The target is the bacterial large ribosomal subunit protein uL18.

Target sequence: MLSRNEKRKKIHRRIRKKISGTKERPRLSVYRSNGEIYGQVIDDVQGHTLLSVSSRTMKELKGTKTEKSKEVGKSLGKMAADKGITSVVFDRGGYLYHGRVKAFAEGAREGGLQF

Starting binder: QSEYDKMKDVLEKVIDYMQEPNALQVYDVLMEGEKDKDPKKVLKKLSKDTIDDLIENIEDVLGAAAEGEDYEPKFDDDELKMLKKVRKILKKLQ

Predicted complex (target, then binder):
Amino acid sequence: MLSRNEKRKKIHRRIRKKISGTKERPRLSVYRSNGEIYGQVIDDVQGHTLLSVSSRTMKELKGTKTEKSKEVGKSLGKMAADKGITSVVFDRGGYLYHGRVKAFAEGAREGGLQF
Amino acid sequence: QSEYDKMKDVLEKVIDYMQEPNALQVYDVLMEGEKDKDPKKVLKKLSKDTIDDLIENIEDVLGAAAEGEDYEPKFDDDELKMLKKVRKILKKLQ
């Protein structure tokens, strides 16, 4: 059993299974705040973000947070396709694959991403 | 095991799905609360942003469990029942 200090450090550093992306198959990363959802496509070898999208810049969206998350994912998928990116590895960032995170991923597939 | 200890155990598992600032707040509040062991008093110390985040993660766990989805860490029926109780308290604190 971890001590309190060791557990706190684990939470702080977020120790989880590593998912890494390359230029040929970049990492699709998701982050959600209480009000917004953010997606990034990252080349971890070069340390570059190739593409980013968020609900924050898509204020015209209507519906539930889950419905909006799907539209954000779809927009990201279409933007990625325009840049010639079709194959990615999905990094759910430690979140449960459910709710808004799941909707985002399904939207990204609808937009053209394969993962 | 007390009601508080049951709450602490399930919430320590839920923070595995949370991001650092809010996850740390939950963890710190739970550890400080071991002196009183009063679930409602302890949860009241959380910021409103952390309460909202915690509710969403609890609802995702409950939804995934209801749909029979594969996820880790698993919550058994007693733990899911405790999560429902915690969610009810948090909803009143929003």

All structures and outcomes here are computed rather than measured, so read every effect on binding as a prediction.

How does Lys74→Ser rate as a change to the binder?

Result: Neutral, the prediction suggests. Neither side chain makes steady contact from this binder loop, which may explain the indifference. The binder's Tyr17 stops packing against the target's Tyr95, at no apparent cost. The starting binder remains the working design.

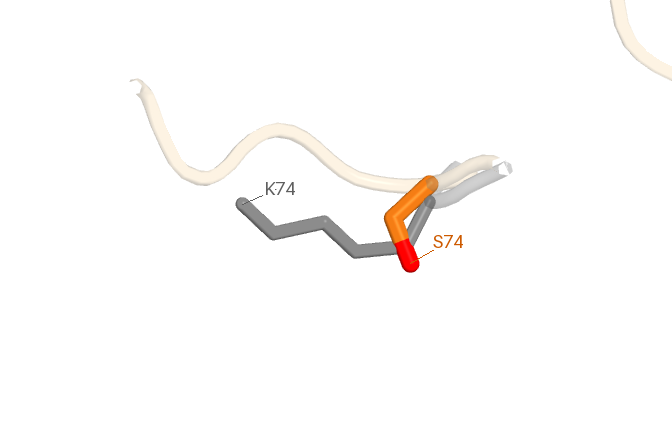
Lys74→Ser, with no target residue near enough to draw; close-ups show old side chains in gray, new ones in orange and target residues in blue. The close-ups each come from a single predicted structure, whose polar contacts are dashed; only those that persist from model to model count as bonds in the text.

With Asp16→Glu and Gln19→Asn, does the binder still hold onto the target as well as before?

Result: Yes, and it is predicted to hold better. Position 16 only grazes the target either way. In a binder loop, Asn19 keeps glutamine's packing against the target's Tyr31 and Tyr95, but trades a hydrogen bond to the Gly93 backbone for bonds to the Arg32 backbone and Tyr95. The binder's Glu12 and Glu67 also gain salt bridges to the target's Lys7 and Lys102. The shorter amide may fit better, though the changes are tested together. Both enter the working design.

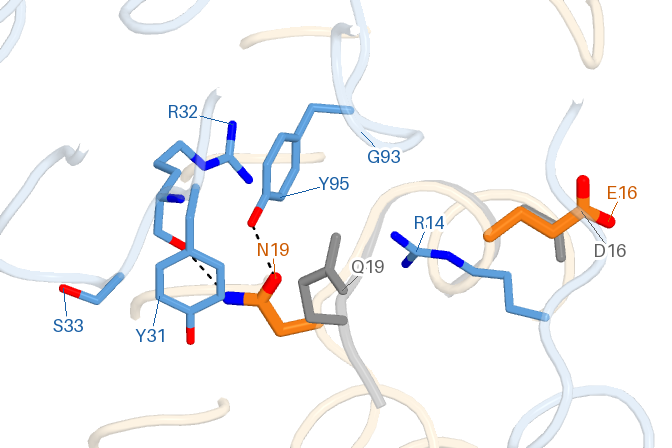
Gln19→Asn and Asp16→Glu, with the target's Arg14, Tyr31, Arg32, Gly93 and Tyr95.

Do Asn19→Tyr and Leu24→Ser compromise binding?

Result: Yes, severely in the prediction, which finds no reliable bound arrangement. Tyrosine may be too bulky for asparagine's niche, while serine removes much of the greasy surface that Leu24, in the binder's second helix, lays against the target's Arg8 and Ile11. Either could be responsible, and neither is kept.

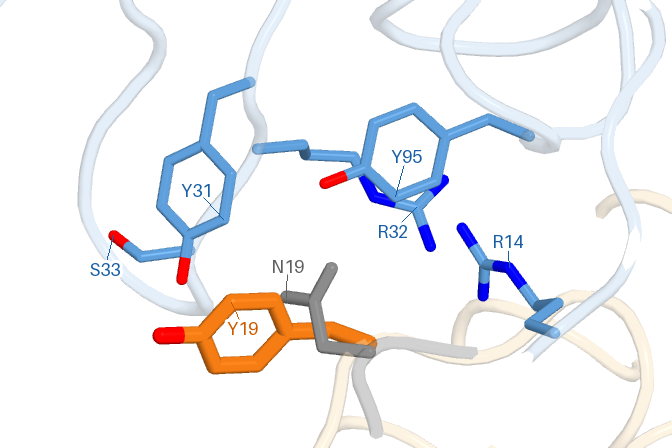
Asn19→Tyr laid onto the earlier design's pose, near the target's Arg14, Tyr31, Arg32 and Tyr95.

How does Asp60→Asn rate for binding?

Result: Harmful, most likely, going by the model. From the binder's fourth helix, Asp60 forms a salt bridge with the target's Arg32 and rests against His98. Asparagine keeps the packing but loses the bridge, and the binder's Glu12 also lets go of the target's Lys7. Since the shapes are so similar, the missing charge is the likely cause. Asp60 stays.

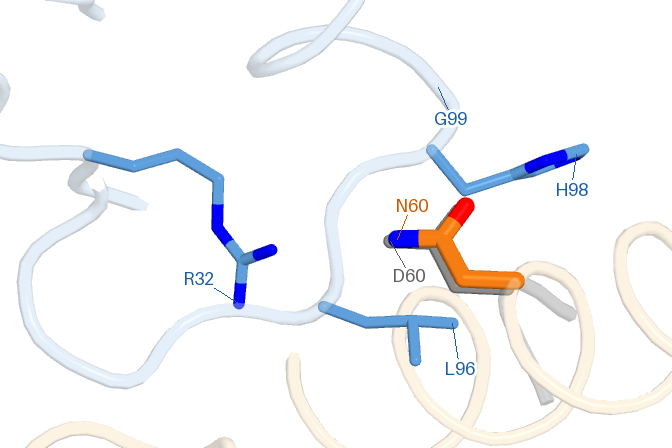
Asp60→Asn, with the target's Arg32, Leu96 and His98.

Does the variant with Asn19→Ile and Asn57→Thr grip the target as well as before?

Result: No, its predicted grip is far weaker. Ile19 still packs against the target's Tyr31 and Tyr95, but its hydrocarbon side chain cannot form hydrogen bonds, and those to Tyr95 and the Arg32 backbone disappear. Thr57, in the fourth helix, preserves asparagine's hydrogen bond to Arg32. That points toward position 19 without proving it. The pair is dropped.

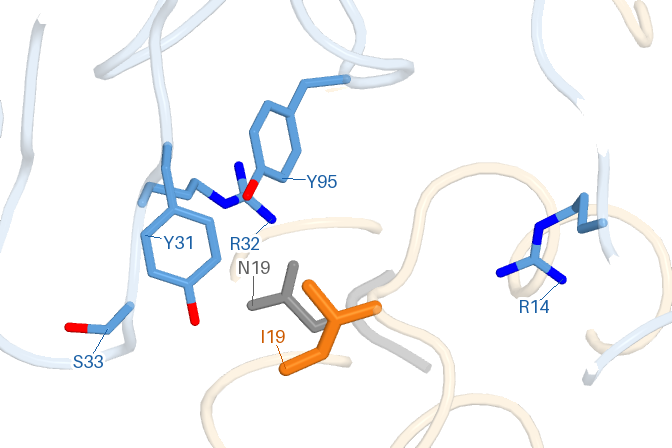
Asn19→Ile, with the target's Tyr31, Arg32 and Tyr95.

Does Tyr17→Arg compromise binding?

Result: Yes, predicted binding suffers greatly, and the binder has no convincing placement. Tyr17, in the first helix, packs against the target's Leu96. Arginine replaces that ring with a flexible, positive side chain, probably a poor partner for leucine on a target already rich in positive charge. Tyr17 stays.

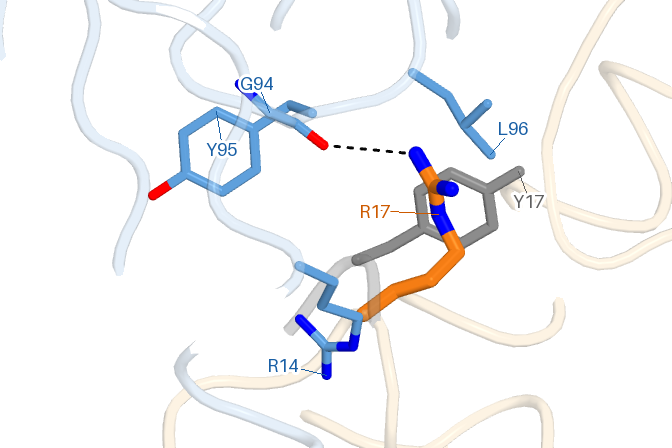
Tyr17→Arg, with the target's Arg14, Tyr95 and Leu96.

How do Asp53→His and Asp60→Met rate together?

Result: Very harmful, most likely, as the model cannot settle on a complex. Both aspartates reach from the fourth helix to form salt bridges with the target's Arg32, on a strand. Neither replacement is negative, so the arginine plausibly loses much of its attraction to the binder. Both aspartates stay.

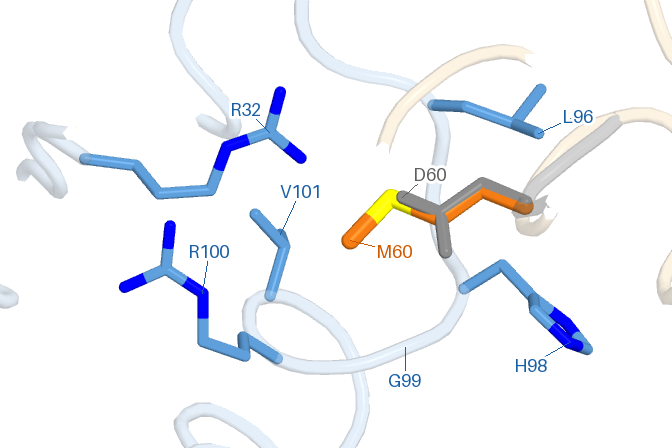
Asp60→Met laid onto the earlier design's pose, near the target's Arg32, Leu96, His98 and Arg100.

With Glu16→Tyr and Glu20→Thr, does the binder hold on as well as before?

Result: No, it is expected to hold far less well, and its position becomes uncertain. Glu16 only brushes the target's Arg14 and Gly94, while Glu20, in the second helix, packs against and hydrogen-bonds to His12. Threonine may be too short for that role, or tyrosine too bulky near Arg14. The pair is set aside.

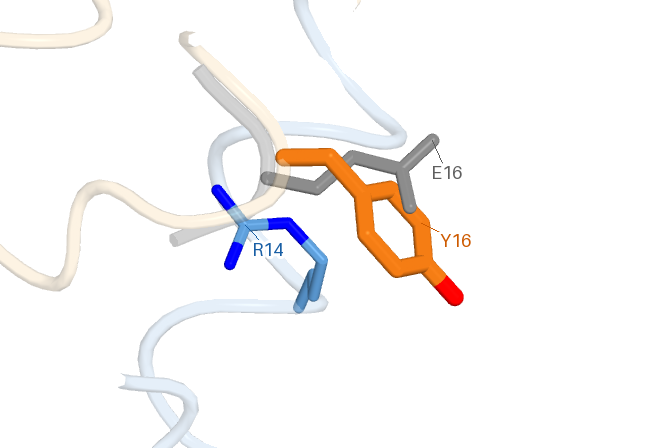
Glu16→Tyr beside the target's Arg14.

Do Met31→Asp and Gly63→Ser compromise binding?

Result: No, predicted binding is essentially intact. Position 31, in the second helix, swaps packing against the target's Arg4 for a salt bridge. Ser63, in the fourth, packs against and hydrogen-bonds to the target's His98, which glycine scarcely reaches. Meanwhile the binder's Glu67 loses its bridge to the target's Lys102, so gains and losses may cancel. The working design is unchanged.

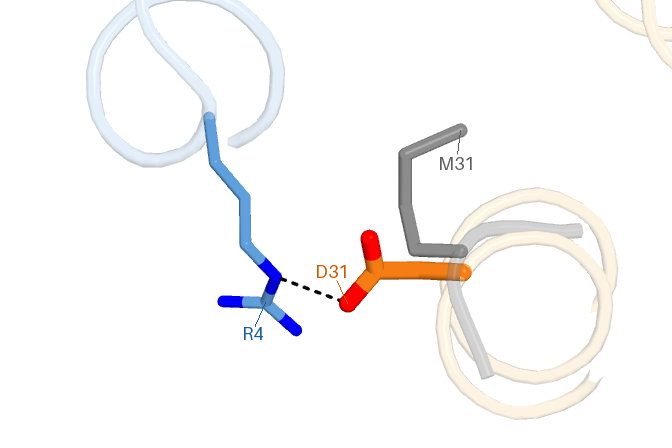
Met31→Asp beside the target's Arg4.

How do Tyr27→Phe and Asn57→Thr rate as a pair?

Result: Beneficial, the prediction suggests. Phe27, in the second helix, gives up tyrosine's hydrogen bond to the target's Arg4 backbone but still lies against Arg4, Lys7, Arg8 and Ile11. The long carbon stems of arginine and lysine make a reasonable bed for a ring. Thr57 again keeps the bond to the target's Arg32. The contacts do not explain the gain or assign credit. Both changes are carried forward.

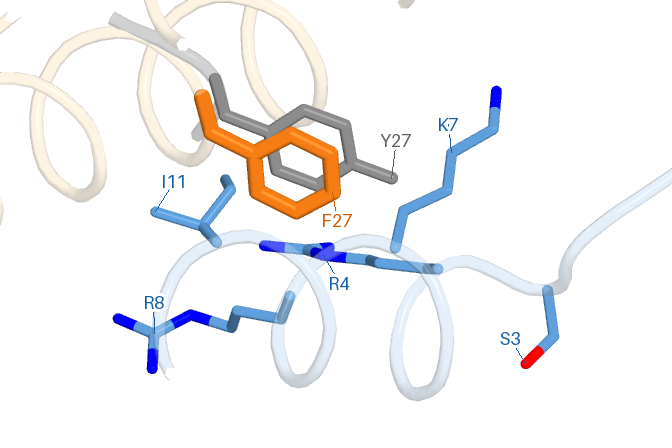
Tyr27→Phe, with the target's Arg4, Lys7, Arg8 and Ile11.

Does the Glu16→Asp variant hold onto the target as well as before?

Result: Yes, about as well in the model. Restoring aspartate in the first helix adds packing and a salt bridge with the target's Arg14, yet brings no clear benefit. Either acid seems acceptable, which suggests that Asn19 drove the earlier paired gain. Glu16 stays.

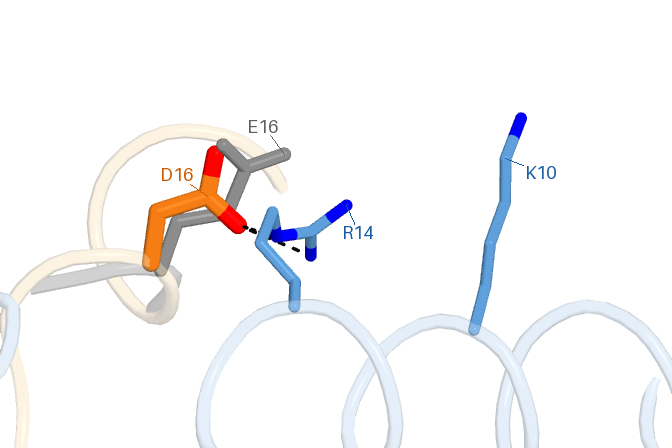
Glu16→Asp, with the target's Lys10 and Arg14.

Does Gly63→Phe compromise binding?

Result: Yes, predicted binding falls sharply. The ring packs against the target's His98, so the contacts alone do not explain the loss. Since serine is tolerated here in a paired change, there may be room for only a small side chain. Gly63 stays.

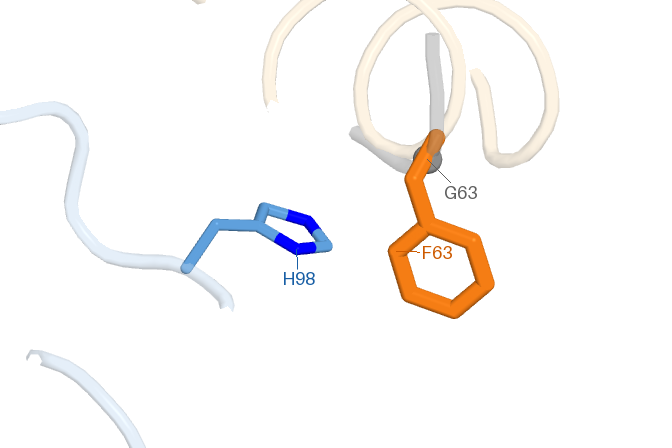
Gly63→Phe beside the target's His98.

How does Glu56→His rate for binding?

Result: Very harmful, most likely, with no dependable complex predicted. Glu56, in the fourth helix, packs against the target's Arg32 and forms salt bridges with both Arg32 and Arg100. A mostly neutral histidine probably cannot satisfy these neighboring positive charges. Glu56 stays.

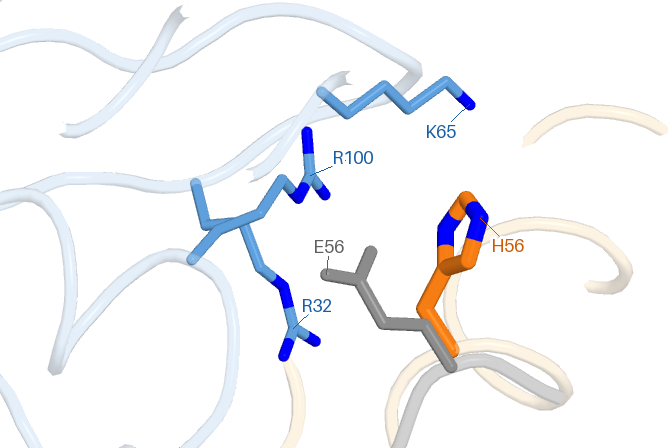
Glu56→His, with the target's Arg32, Lys65 and Arg100.

Does the Asp52→Leu variant keep its hold on the target?

Result: Yes, and the computed hold is stronger. Both side chains pack from the fourth helix against Asn34 in a target loop, and the backbone of the binder's Asp53 now hydrogen-bonds to that residue too. Asp52 has no salt bridge to lose, and leucine, which favors helices, may seat this stretch better. Leu52 joins the working design.

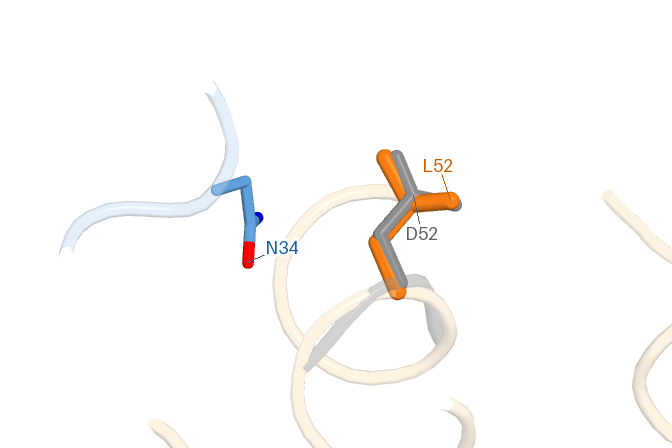
Asp52→Leu beside the target's Asn34.

Do Asp53→Gln and Ala64→Glu compromise binding?

Result: Yes, binding is predicted to weaken. Gln53 keeps the backbone bond to the target's Asn34 but loses the salt bridge to Arg32. Further along the helix, Glu64 only skims the target's His98, where alanine packs. The binder's Glu69 also loses its links to His98 and Lys102, and Leu52 leaves Asn34. New contacts elsewhere apparently fail to compensate. Neither change is kept.

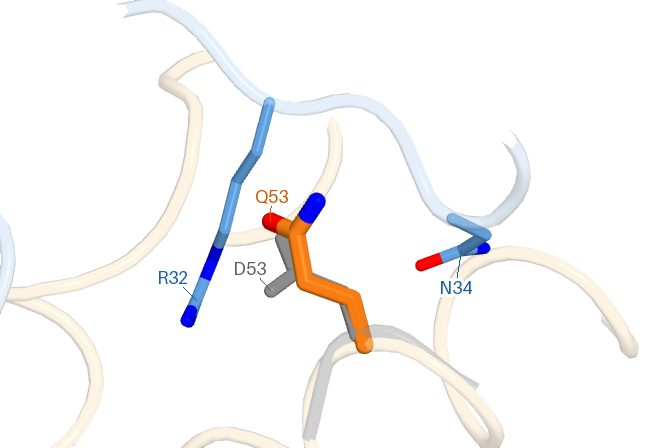
Asp53→Gln, with the target's Arg32 and Asn34.

How does Asp60→Ala rate for binding?

Result: Very harmful, according to the prediction. Alanine retains packing against the target's Leu96 and His98 but loses the Arg32 salt bridge, and the binder's Glu69 parts from His98 and Lys102. As with asparagine, packing seems unable to replace the charge. Asp60 stays.

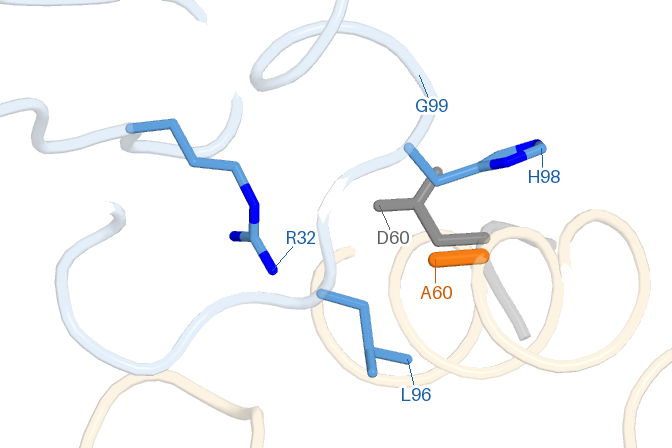
Asp60→Ala, with the target's Arg32, Leu96 and His98.

With Glu20→Arg and Tyr71→Phe, does the binder hold on as well as before?

Result: Yes, the modelled hold is about the same. Arg20 trades the hydrogen bond to the target's His12 for bonds to the Ile11 and Arg14 backbones, and packs against all three. Its positive charge near Arg14 may offset those gains. In a binder loop, Phe71 rests on the target's Leu96 just as tyrosine does. The working design is unchanged.

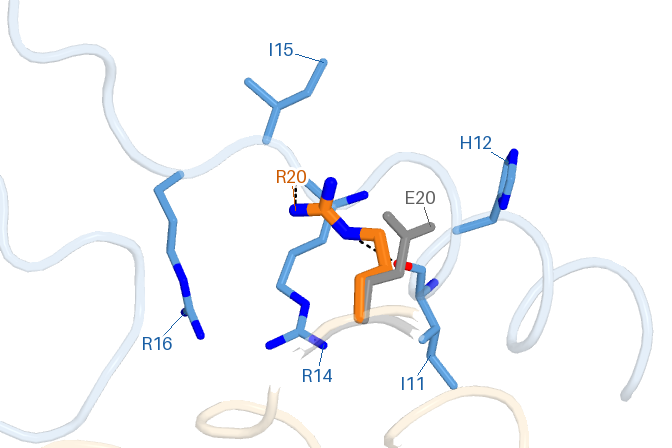
Glu20→Arg, with the target's Ile11, His12 and Arg14.

Does Leu24→Met compromise binding?

Result: Yes, predicted binding drops. Methionine still packs against the target's Arg8 and Ile11 but loses leucine's contact with His12. The binder's Glu67 also loses its bridge to the target's Lys102, and the binder's Lys8 comes close to the like-charged target Lys7. Branched leucine may fill this spot better. Leu24 stays.

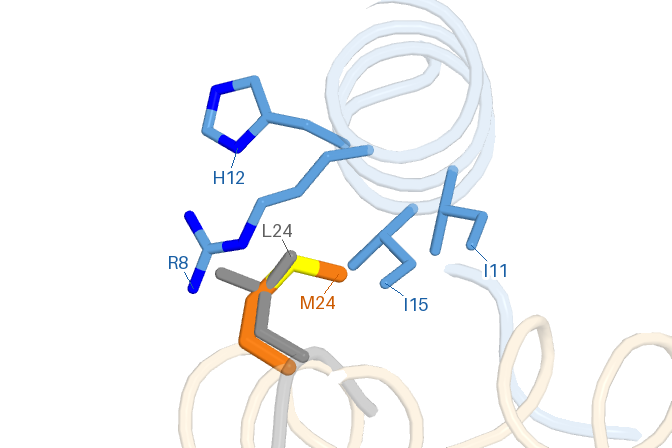
Leu24→Met, with the target's Arg8, Ile11 and His12.

The best design overall carries Asp16→Glu, Gln19→Asn, Tyr27→Phe, Asp52→Leu and Asn57→Thr. It is predicted to bind far better than the starting binder, with a confidently modelled interface.

Final sequence: QSEYDKMKDVLEKVIEYMNEPNALQVFDVLMEGEKDKDPKKVLKKLSKDTILDLIETIEDVLGAAAEGEDYEPKFDDDELKMLKKVRKILKKLQ

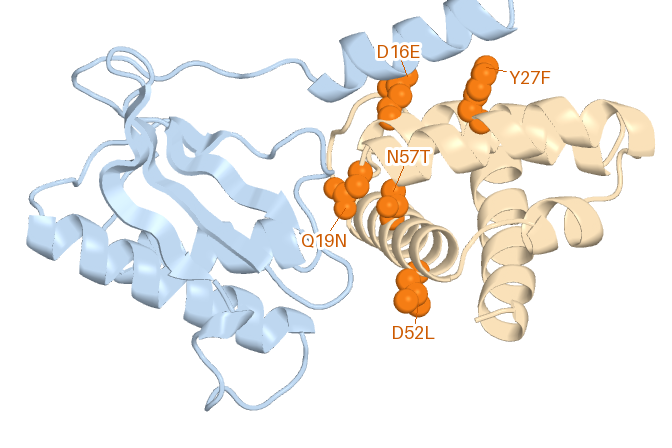
The final complex, with the target in pale blue, the binder in pale orange and side chains that differ from the start as orange spheres.

Above all, the predictions favor acids around the target's Arg32 and Arg100, supplied by the binder's Asp53, Glu56 and Asp60. Every candidate that neutralizes one of these fares worse, with the clearest evidence at 56 and 60. Charge appears to matter only in the right place, though: leucine is preferred at 52, and new salt bridges from 16 or 31 bring no net gain.

Along the target's helix from Arg4 to His12, the predictions favor hydrophobic packing from the binder's Leu24 and a ring at 27. Near the target's Tyr31, Tyr95 and Leu96, they favor a compact hydrogen-bonding asparagine at binder position 19 and rings at 17 and 71. Facing the target's His98, they favor small residues at 63 and 64. The changes they discourage are losing the central acids, putting arginine at 17 or methionine at 24, and placing large or greasy side chains at 19 or 63.